Scientist: How does a small helical binder grip a site made of strands and loops, where exposed backbone and polar side chains mingle with nonpolar patches? The target is bacterial 6-carboxy-5,6,7,8-tetrahydropterin synthase.

Target sequence: MYELVIKSQFAAAHNLRNYGGECESLHGHNWLVEVFIRAEALGPGGMVLDFGILKKEAEGVLQTLDHKYLNDLPYFEKREPSSENIARYIYEALVEKLRPYHIKPYKVTAWESEGAGASYMGEER

Starting minibinder: RPPPFEIPTEEQFEEQKREFLEQAERRGLTEGEEYEEYMKRMEDVFGIIREVQEKELRRRARQ

Predicted structure:
Amino acid sequence: MYELVIKSQFAAAHNLRNYGGECESLHGHNWLVEVFIRAEALGPGGMVLDFGILKKEAEGVLQTLDHKYLNDLPYFEKREPSSENIARYIYEALVEKLRPYHIKPYKVTAWESEGAGASYMGEER
Amino acid sequence: RPPPFEIPTEEQFEEQKREFLEQAERRGLTEGEEYEEYMKRMEDVFGIIREVQEKELRRRARQ
């Protein structure tokens, strides 16, 4: 079993609502994003996937979030732009971006700060 | 429908800035390329907040 990991970042603004109708103030984070790929076998060049390809695809997804007010994005109209849902957004987008390479992300982690990260690992399969 | 957020006060901006600086310290970032990149990201975050805040204030002023 092999695992690849890459790190990238994006900066965005958001606000979350507490139950009971209270709103947070508008604030922002620099999210550190980790993308994990797992495979049992190596492909050409002794690689699971070229890191350049993985980084390019991941950065392309992060550009759709970067320098945005996340609450205005269609994906977040009915979902709070929490770190959990951000991780899910990135994961689901990467499933599609990596389909031509016949590989899926294992896990995506979005860290809103050094001590606070949320991960999404897919629902099933 | 009214916007779902409050516009941050200057005190709230300073608190966020302080939190970013404290994170840099906890990571041991004090100088060099990694520190400069972190500080640039901090500036980016505050720029985004100000831009969204200005757009919302303009929206409220137009009714």
């Amino acid at each position: 079993m092999y695992e690849l990991v890459i790190k990238s970042q994006f900066a965005a603004a958001h606000n979350l609502r507490n139950y009971g109708g209270e709103c947070e103030s508008l604030h922002g984070h620099n999210w550190l994003v980790e993308v994990f790929i797992r495979a049992e076998a190596l492909g050409p060049g002794g690689m699971v996937l070229d890191f350049g390809i993985l980084k390019k695809e991941a950065e392309g997804v992060l550009q759709t979030l970067d320098h945005k007010y996340l609450n205005d994005l269609p994906y977040f109209e009915k979902r709070e732009p929490s770190s959990e849902n951000i991780a899910r957004y990135i994961y689901e987008a990467l499933v599609e971006k990596l389909r031509p390479y016949h590989i899926k992300p294992y896990k995506v982690t979005a860290w809103e700060s050094e001590g606070a990260g949320a991960s999404y690992m897919g629902e099933e399969r | 429908r009214p916007p779902p957020f409050e516009i941050p006060t200057e005190e709230q901006f300073e608190e966020q800035k302080r939190e970013f600086l404290e994170q840099a310290e906890r990571r041991g970032l004090t100088e060099g390329e990694e520190y400069e990149e972190y500080m640039k990201r901090m500036e980016d975050v505050f720029g985004i907040i100000r831009e969204v805040q200005e757009k919302e204030l303009r929206r409220r002023a137009r009714q």

Colleague: The binder meets it with an N-terminal loop and two helices. All structures and binding effects here are model predictions, and experiments might disagree. Each candidate is compared with the reference, the best design so far.

Scientist: What does R27K/R41K do?

Colleague: Predicted binding is weaker, with no reliable placement of the binder. Binder R27, in the first helix, lay against target E114, and R41, in the second, against target Q9 and N30. Lysine keeps the charge but lacks arginine's flat, hydrogen-bonding head, which may matter at either position.

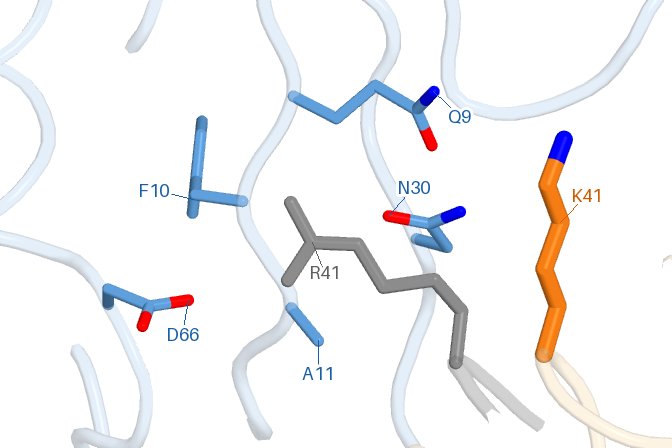
R41K near target Q9, A11 and N30, with the old side chain gray, the new one orange and target residues blue. Only one of the repeated predictions is pictured each time, with dashes for its possible hydrogen bonds; the text follows the consensus of the predictions, so the two can differ.

Scientist: And R1K/I48S?

Colleague: The modelled interface deteriorates, and the pose is again uncertain. Binder R1 had no lasting contact, whereas I48, in the second helix, rested on target A11, A12 and H67. Small, polar serine is the likelier cause, though it isn't tested alone.

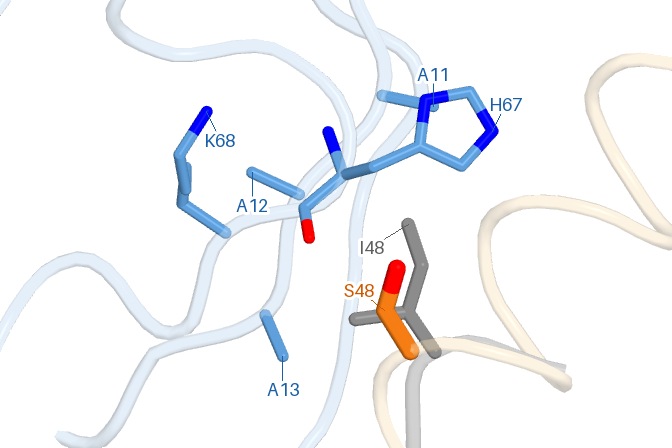
I48S beside target A11, A12 and H67.

Scientist: What about V52S?

Colleague: Computed binding goes down, and no dependable pose emerges. The valine sat against target L26 and Y69 from the second helix. A hydroxyl probably suits that greasy patch poorly.

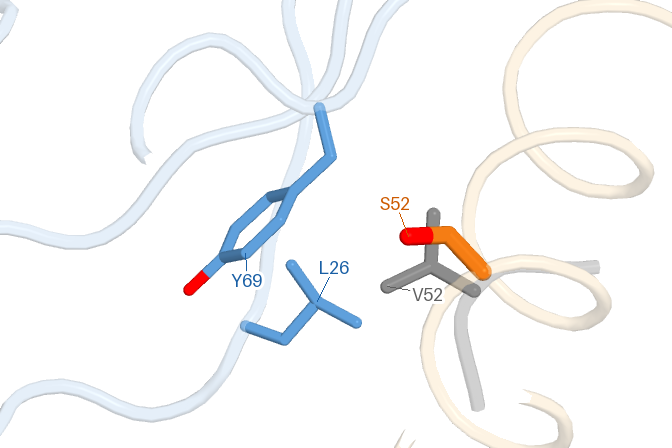
V52S laid onto the earlier pose, by target L26 and Y69.

Scientist: How does P4S/E6N fare?

Colleague: Predicted binding is essentially unchanged. These loop positions keep their backbone hydrogen bonds to target N15 and L26, which need no particular side chain. Binder N6 also bonds to the backbone of target C23 and touches S25, without evident benefit.

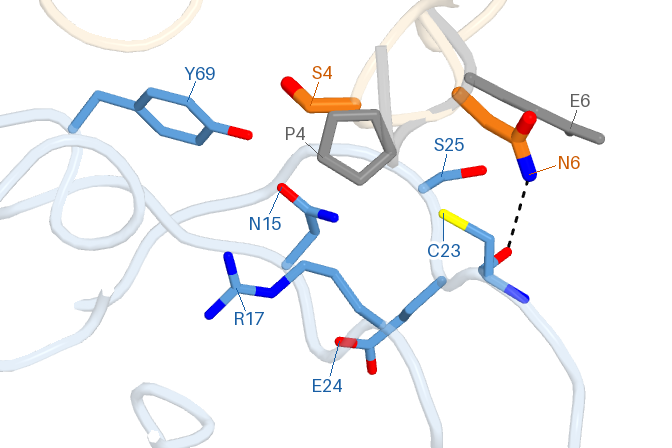
P4S/E6N near target N15, C23 and S25.

Scientist: And P4R/R27H?

Colleague: The modelled interaction stays about level. Binder R4 only grazes target N15, while H27 preserves the contact with target E114. Arginine therefore seems replaceable at 27 in this setting.

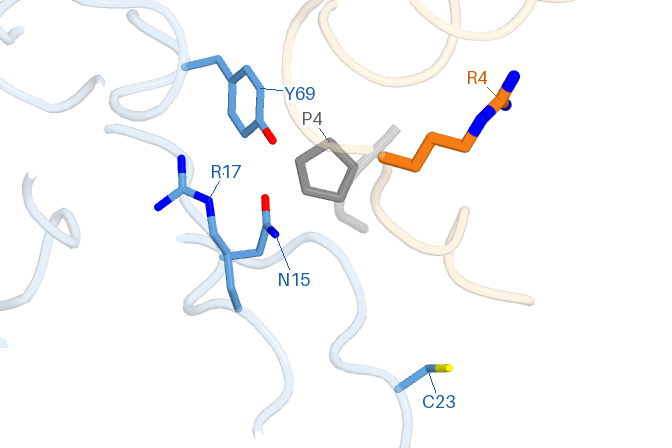
P4R near target N15 and R17.

Scientist: What happens with F20W/I49M?

Colleague: Predicted binding is stronger, and this becomes the reference. In the first helix, F20 touched target H29; tryptophan spreads across G28, H29 and N30 and hydrogen-bonds to the G28 backbone, plausibly through the ring NH that phenylalanine lacks. In the second helix, M49 keeps isoleucine's partners, target L26 and H27. Binder D44 also gains a hydrogen bond to target H67. The two swaps can't be credited separately.

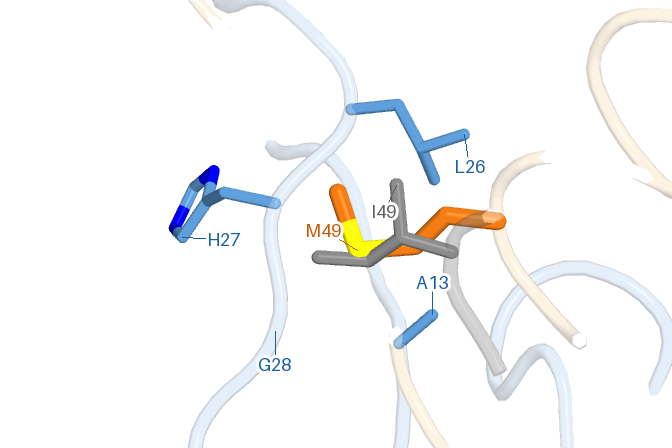
I49M among target A13, L26, H27 and G28.

Scientist: From there, F5Y/M49L?

Colleague: Predicted binding is reduced. Loop residue Y5 adds target Y69 to its neighbors N15 and L26, and binder L49 adds target A13. Both touch more of the target, so the contacts don't explain the decline.

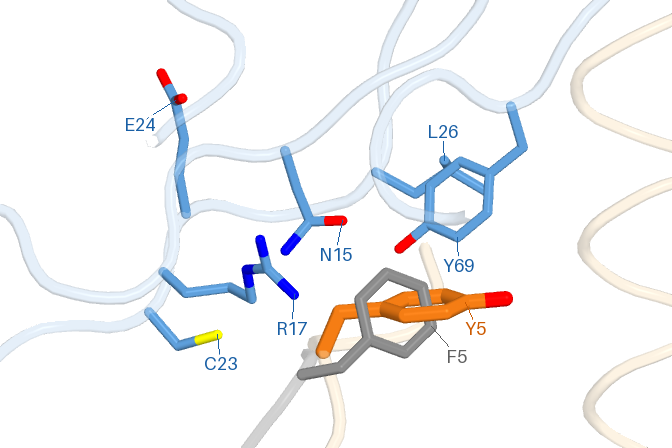
F5Y near target N15, L26 and Y69.

Scientist: And M49Q alone?

Colleague: The modelled interaction gets weaker. Glutamine hydrogen-bonds to the backbone of target L26 and G28, but binder Q16 loses its bonds to those same residues and its contact with H27. The two glutamines may compete, whereas nonpolar methionine leaves those partners free.

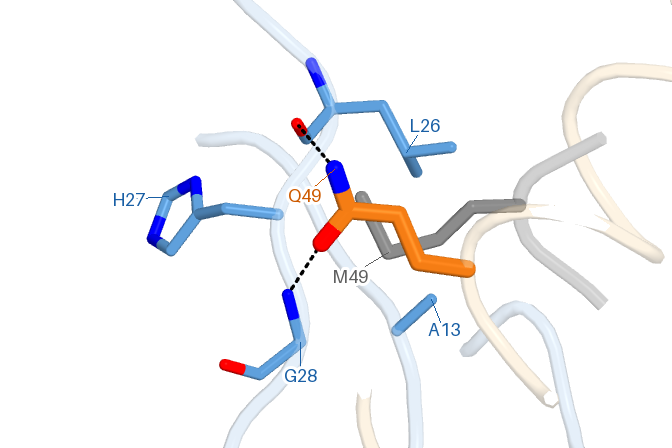
M49Q beside target L26, H27 and G28.

Scientist: What does R1L/P2Q change?

Colleague: Computed binding holds roughly steady. Binder position 1 still finds no consistent partner, and position 2 trades proline's contact with target R17 for a light brush against R17 and E77. The tip of the loop appears to contribute little.

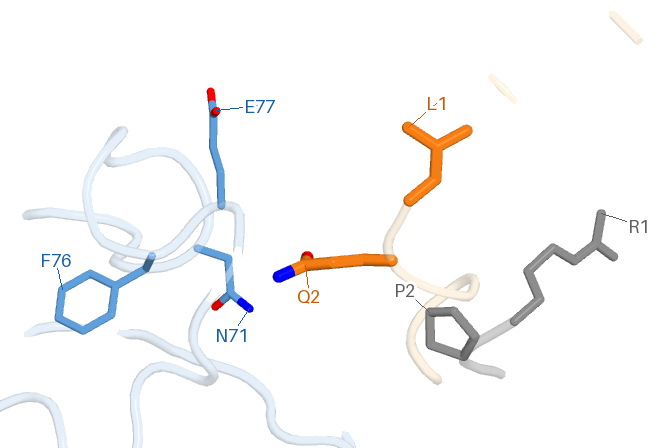
R1L/P2Q near target N71, F76 and E77, with the old binder laid onto the new pose.

Scientist: And F5M/E6D?

Colleague: Predicted binding is about unchanged. Methionine covers target N15 and L26 as phenylalanine did. Binder D6 retains the backbone bond to target L26 and adds a hydrogen bond to S25, which may merely replace one to water.

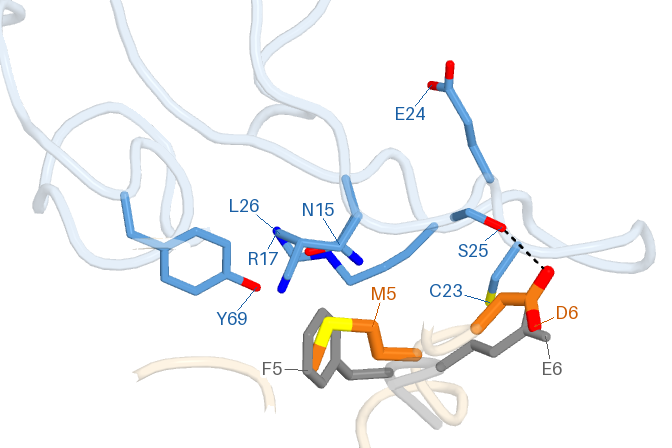
F5M/E6D near target N15, S25 and L26.

Scientist: How about E6M/R41K?

Colleague: The modelled interface deteriorates. Binder M6 keeps the backbone bond and extends to target E24. K41 still bonds to target Q9 but loses arginine's bond to N30. Other candidates shed that bond harmlessly, so it is an incomplete explanation, and either swap could be responsible.

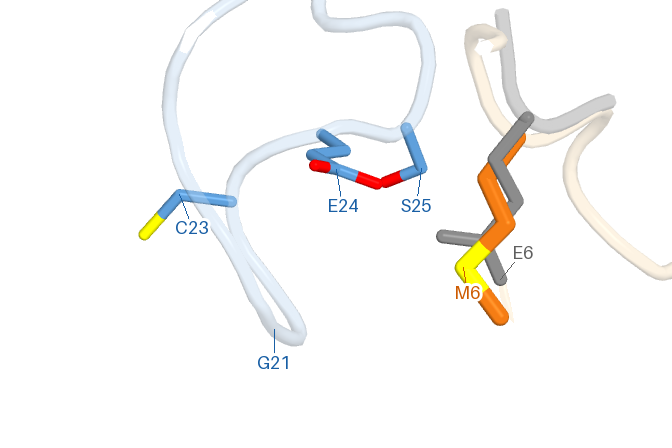
E6M beside target E24 and S25.

Scientist: What comes of Q23E/K55R?

Colleague: Computed binding goes up, making this the new reference. Both old side chains only skimmed the target. Now E23, in the first helix, lies against target S113 and hydrogen-bonds to the E114 backbone, while R55, in the second, forms a salt bridge with target D72. Arginine's reach and forked head suit a carboxylate, though either swap may supply the gain. Binder R27 also acquires a bond to the target N30 backbone.

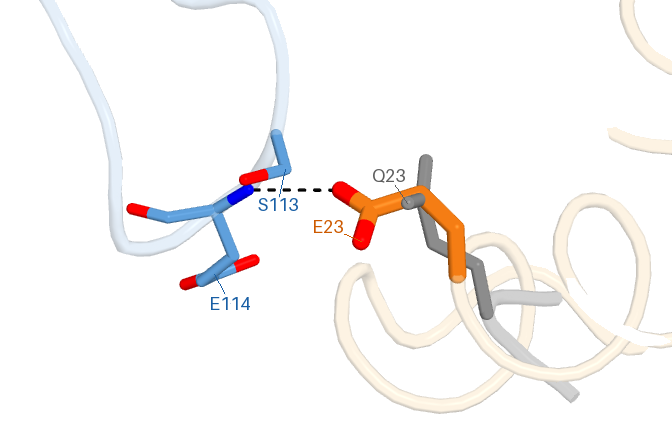
Q23E beside target S113 and E114.

Scientist: And R27K/R41Y?

Colleague: Predicted binding is much weaker. Binder K27 gives up that N30 bond and the contact with target L32, touching E114 instead. Y41 still bonds to target Q9 but exchanges A11 for N30, while binder Y38 loses N30. A rigid ring may crowd this strand surface, but the lysine could also be costly.

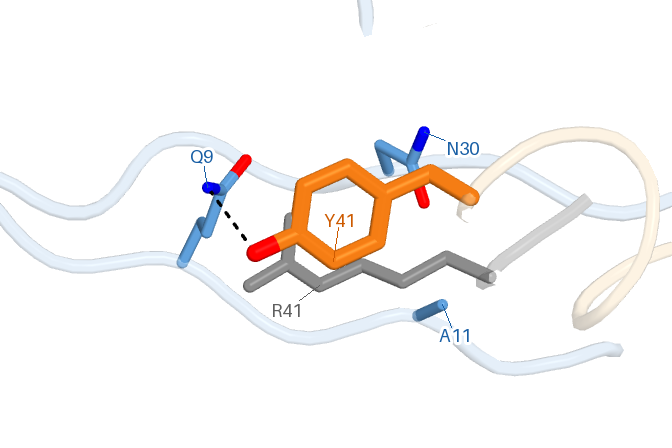
R41Y among target Q9, A11 and N30.

Scientist: What about E23R/D44E?

Colleague: The modelled interaction gets far weaker, leaving no trustworthy pose. Binder E23 had engaged target S113 and E114, and D44, in the second helix, had bonded to target H67. Reversing one charge and lengthening the other side chain could disturb both sites.

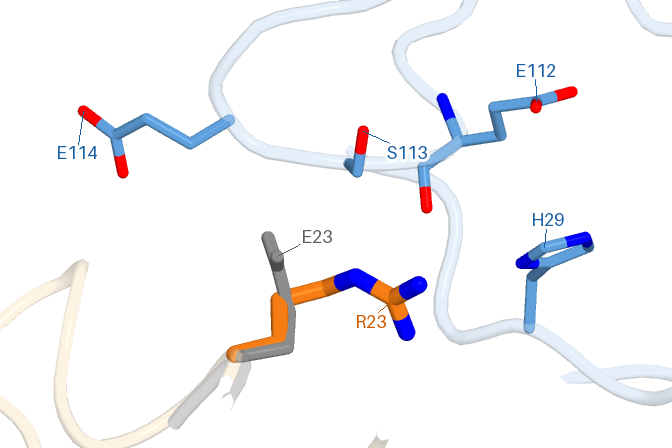
E23R laid onto the earlier pose, near target S113 and E114.

Scientist: And F5L/D44L?

Colleague: Computed binding goes down sharply. Binder L5 keeps target N15 but loses L26. L44 still touches target H67 but cannot hydrogen-bond to it through its side chain. Both changes at 44 accompany large losses, suggesting a need for aspartate, although neither is isolated.

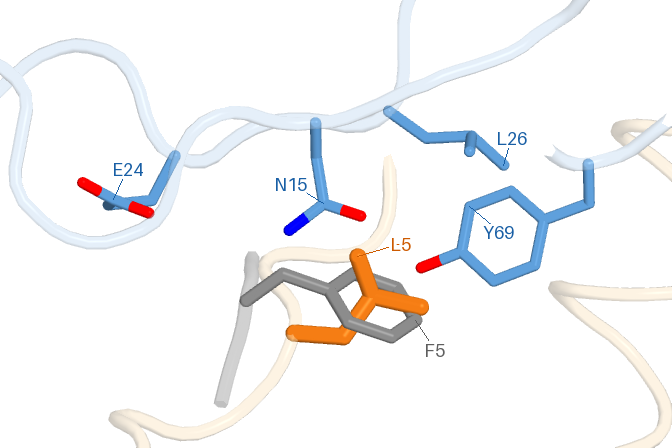
F5L near target N15 and L26.

Scientist: How does P4R/Q16N do?

Colleague: The modelled interface is much the same. Binder R4 makes a backbone bond to target R17. In the first helix, N16 replaces glutamine's bond to the target L26 backbone with bonds to H27 and the G28 backbone. Either amide seems able to find partners here.

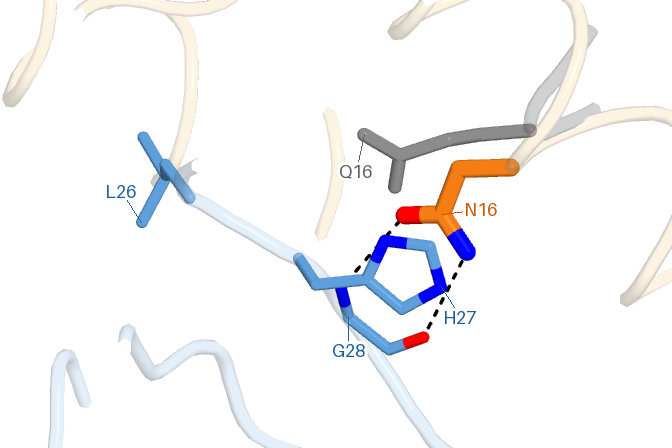
Q16N beside target L26, H27 and G28.

Scientist: And I48M?

Colleague: Predicted binding is reduced. Methionine keeps target H67, K68 and Y69 and reaches A13, which binder V45 then loses. It may simply displace its neighbor, and compact, branched isoleucine may fit this space better.

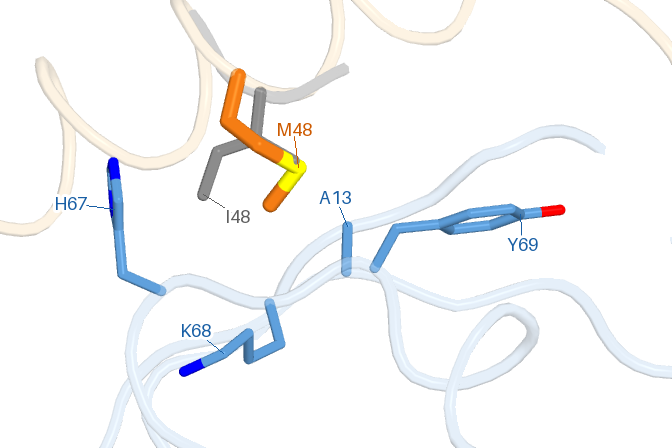
I48M among target A13, H67, K68 and Y69.

Scientist: What about F5M by itself?

Colleague: Predicted binding is effectively unchanged. The loop still contacts target N15 and L26 from this position, so an aromatic ring seems unnecessary.

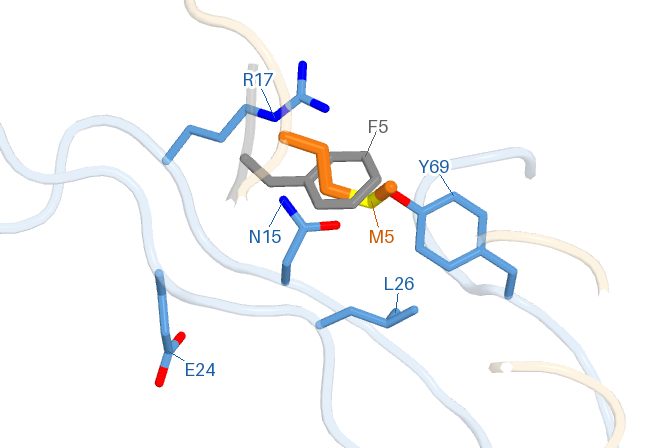
F5M near target N15 and L26.

Scientist: And P8L?

Colleague: The modelled interface improves, and the swap is kept. This loop position touches target L26 before and after, and binder P3 gains a contact with target R17. Leucine may cover L26 more fully, or removing proline may let the loop settle; the contacts don't decide between these.

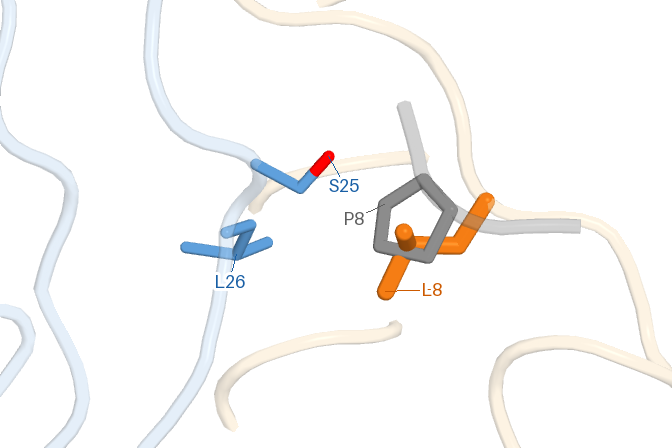
P8L beside target S25 and L26.

Scientist: Which design comes out best overall?

Colleague: That one, carrying P8L/F20W/Q23E/I49M/K55R. Its predicted binding is far stronger than the starting design's, and its interface is modelled with confidence.

Final sequence: RPPPFEILTEEQFEEQKREWLEEAERRGLTEGEEYEEYMKRMEDVFGIMREVQERELRRRARQ

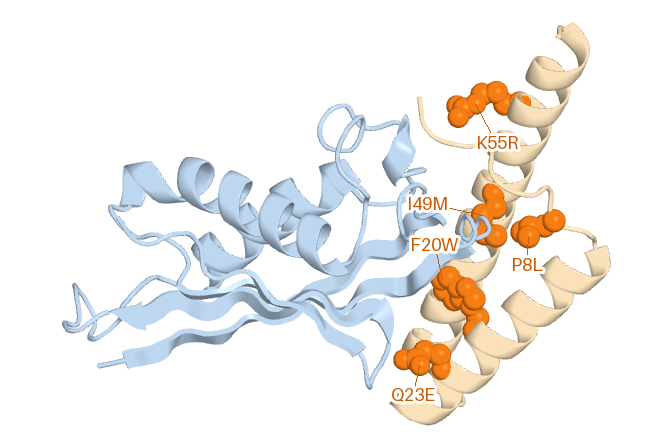
The final complex, with the target pale blue, the binder pale orange and side chains that differ from the start as orange spheres.

Scientist: So what does this target want from a binder?

Colleague: The predictions favor nonpolar cover around target L26 and Y69: phenylalanine or methionine at binder position 5, leucine at 8, isoleucine at 48, methionine at 49 and valine at 52. Binder V45 lies over the target's neighboring alanines.

They also favor polar groups that meet exposed target backbone, with an amide at binder 16 by L26 to G28, W20 at G28, E23 at E114 and R27 at N30. Binder R41, D44 and R55 pair with the target's Q9, H67 and D72. Much of this rests on paired swaps, so individual contributions remain uncertain.

The predictions argue against serine at binder 52, glutamine at 49 and methionine at 48, and, less conclusively, against serine at 48, lysine at 27, arginine at 23 or replacing R41 or D44. The loop's first few positions appear tolerant, and an extra contact is no assurance of stronger predicted binding, especially when it takes a partner from a neighboring residue.